# Mutating a nanobody against a CdiI immunity protein

The target is a CdiI immunity protein domain-containing protein from Catenuloplanes.

Target sequence: MDREEMRAHFTERLRTWREEIMTKPDWEAVRDFMGEFVHDWGGEDEFRAELHRAMRPDPWRMGYLLRSFEAFMADPPRDGTLAWLVEGYGNWGVDYGTDEKYIEILGYLLRILREEYAAVEAERQACG

Starting nanobody, numbered sequentially along the chain: EVQLVESGGGLVQAGGSLRLSCVASGITLRGNLLAWYRQPPGNERDWVATIDEKRAAYADSVKGRFTVSRDNAKNTLYLQMNSLEPEDTATYYCWDHNRKIWGQGTLVTVSS

This is the structural model for those sequences.
Amino acid sequence: MDREEMRAHFTERLRTWREEIMTKPDWEAVRDFMGEFVHDWGGEDEFRAELHRAMRPDPWRMGYLLRSFEAFMADPPRDGTLAWLVEGYGNWGVDYGTDEKYIEILGYLLRILREEYAAVEAERQACG
Amino acid sequence: EVQLVESGGGLVQAGGSLRLSCVASGITLRGNLLAWYRQPPGNERDWVATIDEKRAAYADSVKGRFTVSRDNAKNTLYLQMNSLEPEDTATYYCWDHNRKIWGQGTLVTVSS
Repeated sequence: MDREEMRAHFTERLRTWREEIMTKPDWEAVRDFMGEFVHDWGGEDEFRAELHRAMRPDPWRMGYLLRSFEAFMADPPRDGTLAWLVEGYGNWGVDYGTDEKYIEILGYLLRILREEYAAVEAERQACG
Repeated sequence: EVQLVESGGGLVQAGGSLRLSCVASGITLRGNLLAWYRQPPGNERDWVATIDEKRAAYADSVKGRFTVSRDNAKNTLYLQMNSLEPEDTATYYCWDHNRKIWGQGTLVTVSS
């Protein structure tokens, strides 16, 4: 396989993998986000540092996560999914939990995700 | 034909226990996001518990008393209900979030 054939092969595999990810429901991206970045919450500074570290090597993944999270929050379900995401996967206890409180928590996390994504993208453009 | 069928409901005294089952046919539950809901008489359907392959979460009103579990080999979702209270009286439904299907419900009545 020559160099052009190898590049075409890897490009097609990456395209296929990305297509498979994009067929998943938005709550799966938010679930994985909560489990990876929020479950062991050590405060906002640590959270920002973890997001920044995750974004540098894999900007496509983190951009996809941001878009999925934004789409999810555009019409949040009122069926217990928010409680499951926040308390189950995020390990974030909420006294007298309501969907409104869960939306506020998720909105706060999404704001920080958006800020860190923009900061990493600005760094990339300045260097390149 | 795809369906979820709940069973195990009945009449129980306060302080008692029940175990509900939700058996799927026509689909596999493996890998799916599954939940229990309940509808008290004259009220809206309330979330009870949710489980995927790794983690579960519970409504505040049932934490420490109810346990959701799954057995993928039997294609079944369970709800173990301990220390039952009259306020737990409701029709209990299982939900498969991936397939967007409800079961038909099983009635639990807790007498004081």

Every structure and every effect on binding described here is computed rather than measured.

## R55Y

R55Y, in CDR2, scores far above the starting design. The arginine hydrogen-bonds to target H39 and lies against H39 and Y89. Tyrosine keeps all of that and also reaches target G88, while binder K54 now meets Y89. A flat, neutral ring probably suits this aromatic patch better than a flexible cation. This mutant becomes the parent.

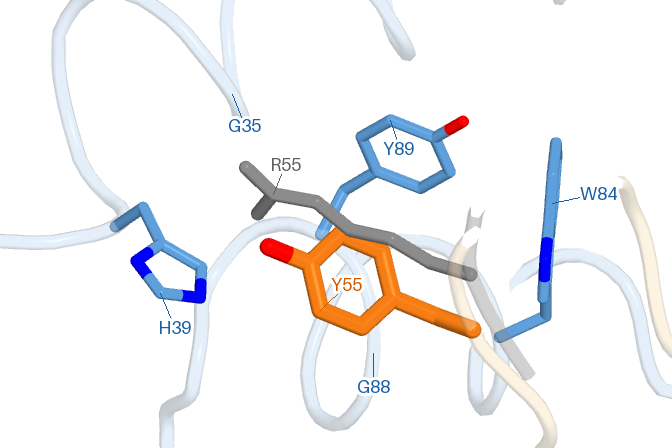
R55Y, with the old side chain gray, the new one orange, and target G35, H39, W84, G88 and Y89 blue. Dashes in these pictures mark polar contacts in a single prediction; some don't hold up in repeat predictions, and the text doesn't count them.

## L33M+Y55W+A57L

L33M+Y55W+A57L is predicted to bind far worse than the parent. In the parent, L33 of CDR1 rests on target W27 and W84, Y55 spans target H39, G88 and Y89, and A57 of CDR2 sits against target A83 and W84. The mutant cannot be placed reliably, so crowding by the longer side chains is only a guess.

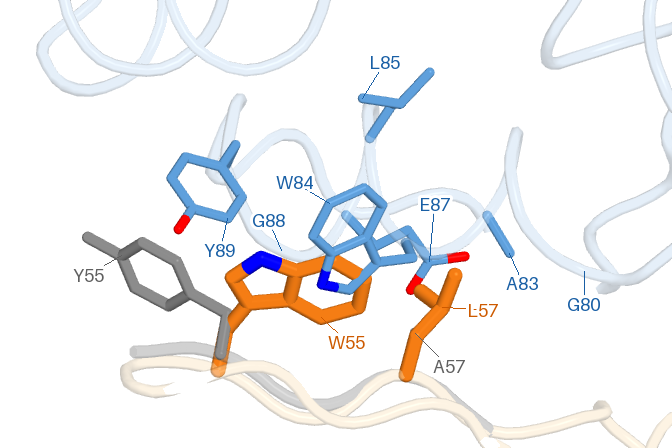
Y55W and A57L overlaid on the parent's pose, near target A83, W84, G88 and Y89.

## L33F+Y55H

L33F+Y55H scores far below the parent and yields no dependable complex. Phenylalanine may be too bulky beside target W27 and W84, and histidine may be too short to reproduce tyrosine's bond to target H39. Either change could be responsible.

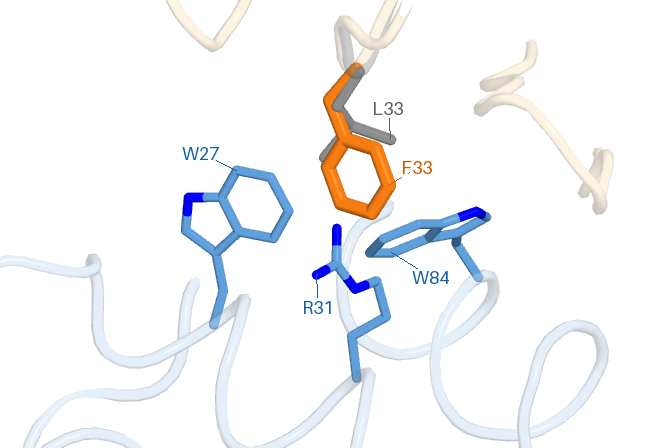
L33F overlaid on the parent's pose, beside target W27, R31 and W84.

## Y55W

With Y55W alone, predicted binding is far worse, and the nanobody's position becomes uncertain. Aromatic character is evidently not enough. The indole is wider than tyrosine's ring and lacks its hydroxyl, so it may fit poorly among target H39, G88 and Y89.

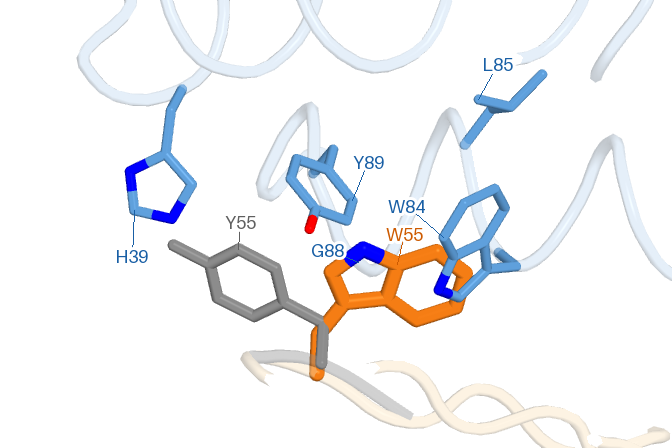
Y55W overlaid on the parent's pose, with target H39, W84, G88 and Y89.

## Y55K

The Y55K mutant scores far below the parent. Lysine still touches target G88 and Y89, and a backbone hydrogen bond to target W84 appears, but H39 is released and binder K54 loses Y89. Since arginine also trails tyrosine badly despite reaching H39, positive charge may be unwelcome here.

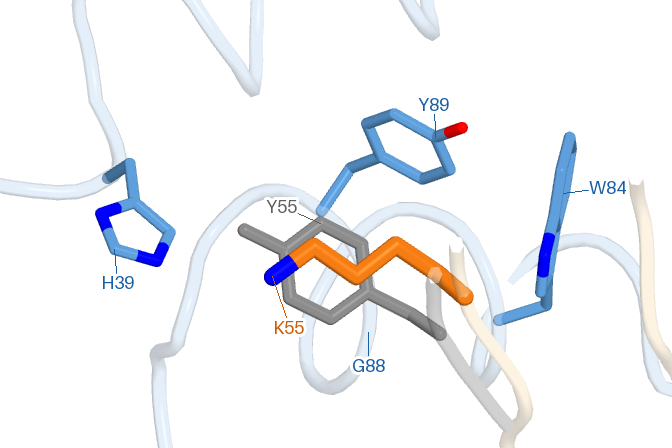
Y55K beside target H39, W84, G88 and Y89.

## K54W+Y55F+N98G

K54W+Y55F+N98G is predicted to bind far worse, with no trustworthy placement to inspect. Tryptophan adds bulk where K54 meets target Y89, and phenylalanine removes the hydroxyl that presumably bonds to target H39. Glycine may loosen CDR3, where N98 only grazes target W27 and E28. These effects cannot be separated.

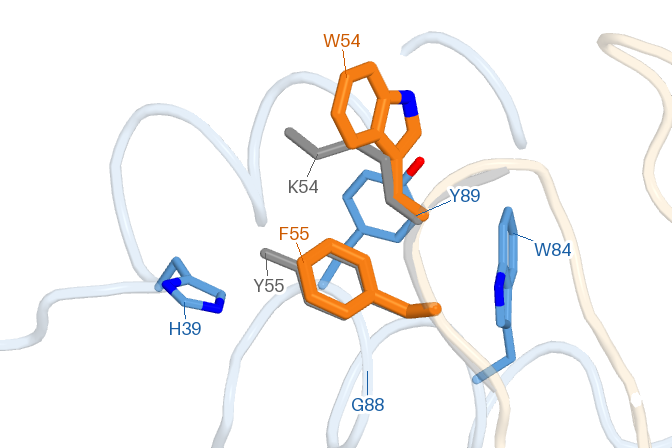
Y55F and K54W overlaid on the parent's pose, near target H39, W84, G88 and Y89.

## E53D+H97Y

E53D+H97Y scores above the parent. In CDR3, H97 only brushes target D79 and T81, whereas tyrosine lies against D79 and hydrogen-bonds to its backbone. Binder position 53, in CDR2, makes no lasting contact with either side chain. Tyrosine's longer reach toward this target loop is thus the likelier explanation, although neither change is tested alone. Both are carried forward.

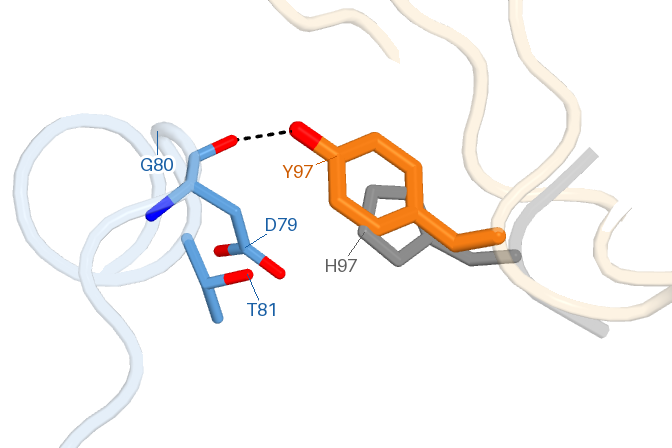
H97Y next to target D79, G80 and T81.

## D53N+Y55K+Y97K

D53N+Y55K+Y97K scores far below the new parent. Binder K97 trades tyrosine's hydrogen bond for a salt bridge to target D79 and a contact with target W27, while N53 stays out of the interface. K55 again gives up target H39, and binder K54 again loses Y89. Y55K was very costly alone and could account for this drop, leaving the value of the salt bridge unknown.

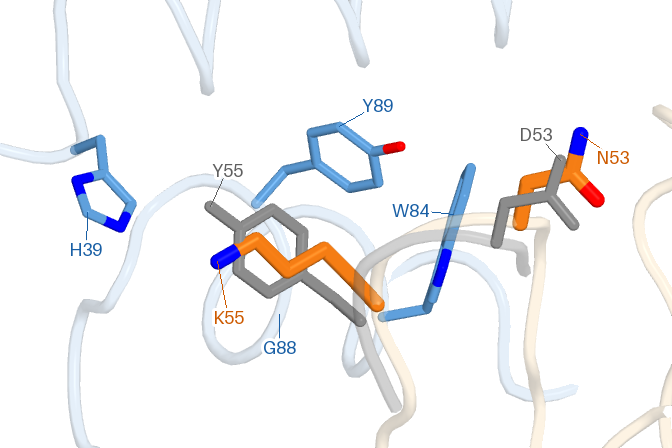
Y55K and D53N, with target H39, W84, G88 and Y89.

## L33I

L33I makes predicted binding far worse. Leucine contacts target W27 and W84, but with its isomer the nanobody has no well-defined position. Branching next to the backbone may spoil the fit or disturb CDR1. Hydrophobicity alone does not satisfy this site.

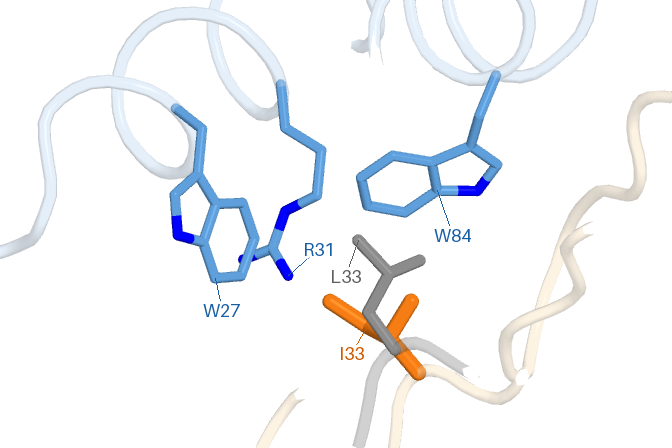
L33I beside target W27, R31 and W84.

## Y55V

Y55V scores below the parent. Valine retains target G88 and Y89 and gains a backbone hydrogen bond with target W84, but it appears too short to reach H39. The contact between binder K54 and target Y89 also disappears.

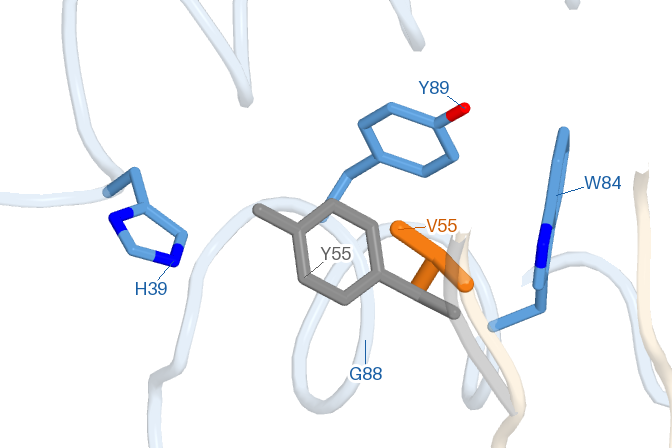
Y55V among target H39, W84, G88 and Y89.

## N32S+R99N

N32S+R99N scores about level with the parent. Neither position 32 in CDR1 nor 99 in CDR3 holds a steady contact with the target, before or after, which fits the neutral result. The parent is kept.

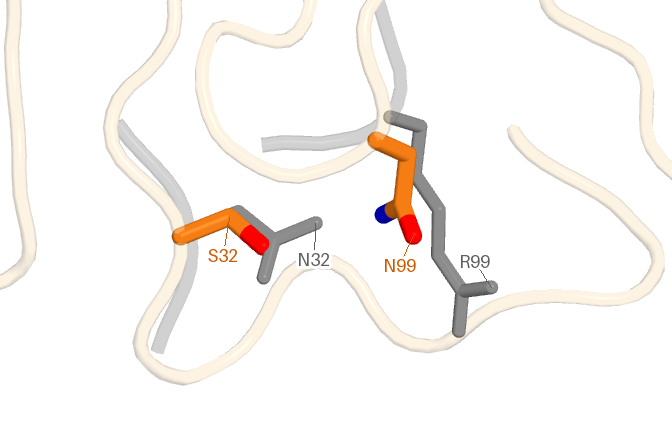
N32S and R99N, with no target residue near enough to draw.

## L33F+A57V+Y97N

The prediction for L33F+A57V+Y97N is far worse binding, and the model of the complex is unreliable. Phenylalanine and valine both add bulk around target W84, and asparagine may fall short of the target D79 backbone that Y97 reaches. Any of these could contribute.

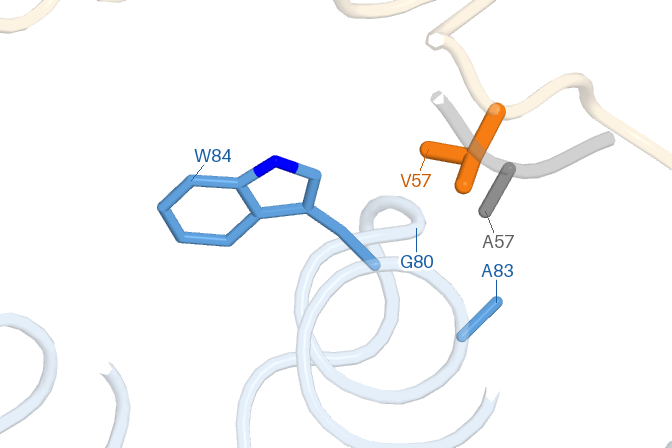
A57V next to target G80, A83 and W84.

## T50V+D52G+N98T

T50V+D52G+N98T scores far below the parent. In CDR2, V50 touches target W84 as threonine did, but glycine loses D52's contacts with target W84 and Y89, including the hydrogen bond to Y89. Binder position 98 gives up its faint touch on target W27, the nanobody shifts, and its K54 leaves Y89. Losing the aspartate looks like the main cause, though that change is not isolated.

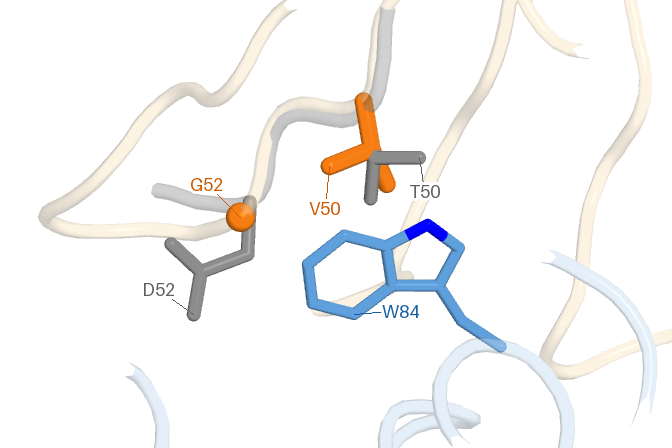
T50V and D52G near target W84, with the parent overlaid on the mutant's pose.

## L33Y+A57L

L33Y+A57L is predicted to bind far worse. Both changes enlarge side chains that already touch target W84, with L33 also meeting target W27 and A57 meeting target A83. Overpacking is plausible, but there is no credible complex in which to check it.

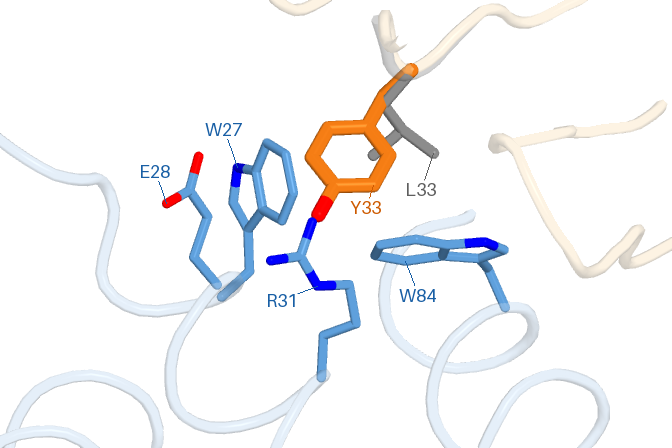
L33Y overlaid on the parent's pose, beside target W27, E28, R31 and W84.

## Y55E

Y55E scores below the parent. Glutamate stays against target G88 and Y89 but does not engage H39, and binder K54 loses Y89. As with lysine and valine, covering only part of tyrosine's footprint seems insufficient.

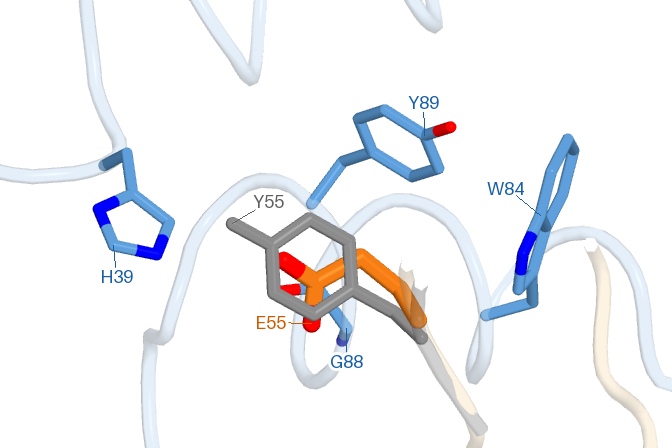
Y55E with target H39, W84, G88 and Y89.

## L33R+N98L+R99N

L33R+N98L+R99N is predicted to bind better than the parent. Arginine gives up leucine's contact with target W27, keeps W84 and adds a hydrogen bond to target T81. In CDR3, L98 loses a marginal touch on W27, and position 99 remains unengaged. Elsewhere, framework residues D60 and K63 gain hydrogen bonds to the backbone of target Y96 and V94, respectively.

Arginine's slender stem and polar tip may let it both pack and hydrogen-bond, and R99N was part of a neutral pair earlier. Still, no mutant isolates L33R, and the local contacts do not explain the framework gains. All three changes are kept.

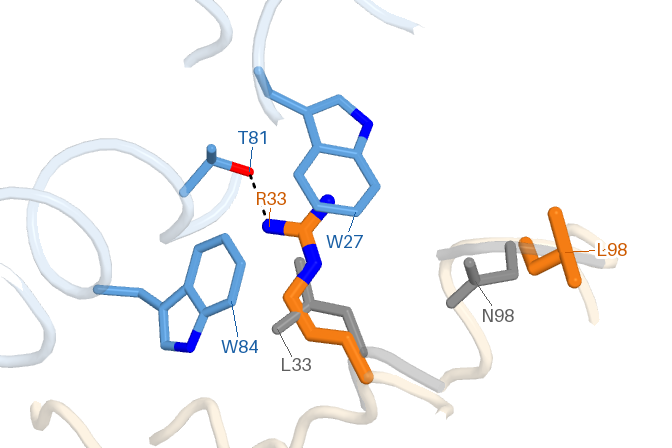
L33R and N98L near target W27, T81 and W84.

## L33R+E53D+R55Y+H97Y+N98L+R99N

This combination is the best design of the run. It scores far above the start, and its interface is modelled with confidence.

Final sequence: EVQLVESGGGLVQAGGSLRLSCVASGITLRGNRLAWYRQPPGNERDWVATIDDKYAAYADSVKGRFTVSRDNAKNTLYLQMNSLEPEDTATYYCWDYLNKIWGQGTLVTVSS

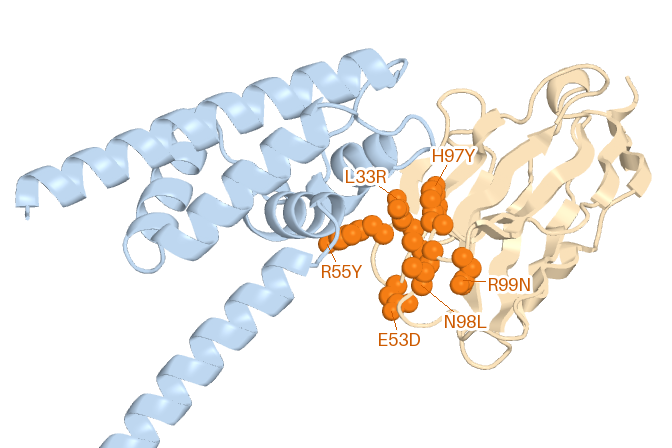
The final complex, with the target pale blue, the nanobody pale orange and side chains that differ from the start as orange spheres.

## What this target wants from a binder

The predictions favor a CDR2 fitted closely to the target's helical residues H39, W84, G88 and Y89. Tyrosine at binder position 55 is the clearest preference, being the only residue seen there to combine the H39 hydrogen bond with contact to G88. Around it, the best design keeps D52 bonded to target Y89, K54 against the same ring, and the small T50 and A57 against target W84.

Toward target D79 and T81, the predictions favor long hydrogen-bond donors, tyrosine at 97 and arginine at 33, though each arrived with other changes. The framework takes part too: Y37 bonds to the target D79 backbone, W47 covers target D79, G80 and A83, K63 pairs with target E87, and D60 and K63 hold the backbone of the target loop from V94 to G97. These framework positions were never varied.

The predictions argue against replacing Y55, especially with tryptophan or a cation, and against isoleucine at 33. On the weaker evidence of combined changes, they also disfavor aromatic rings at 33, larger residues at 57 and removing the D52 side chain.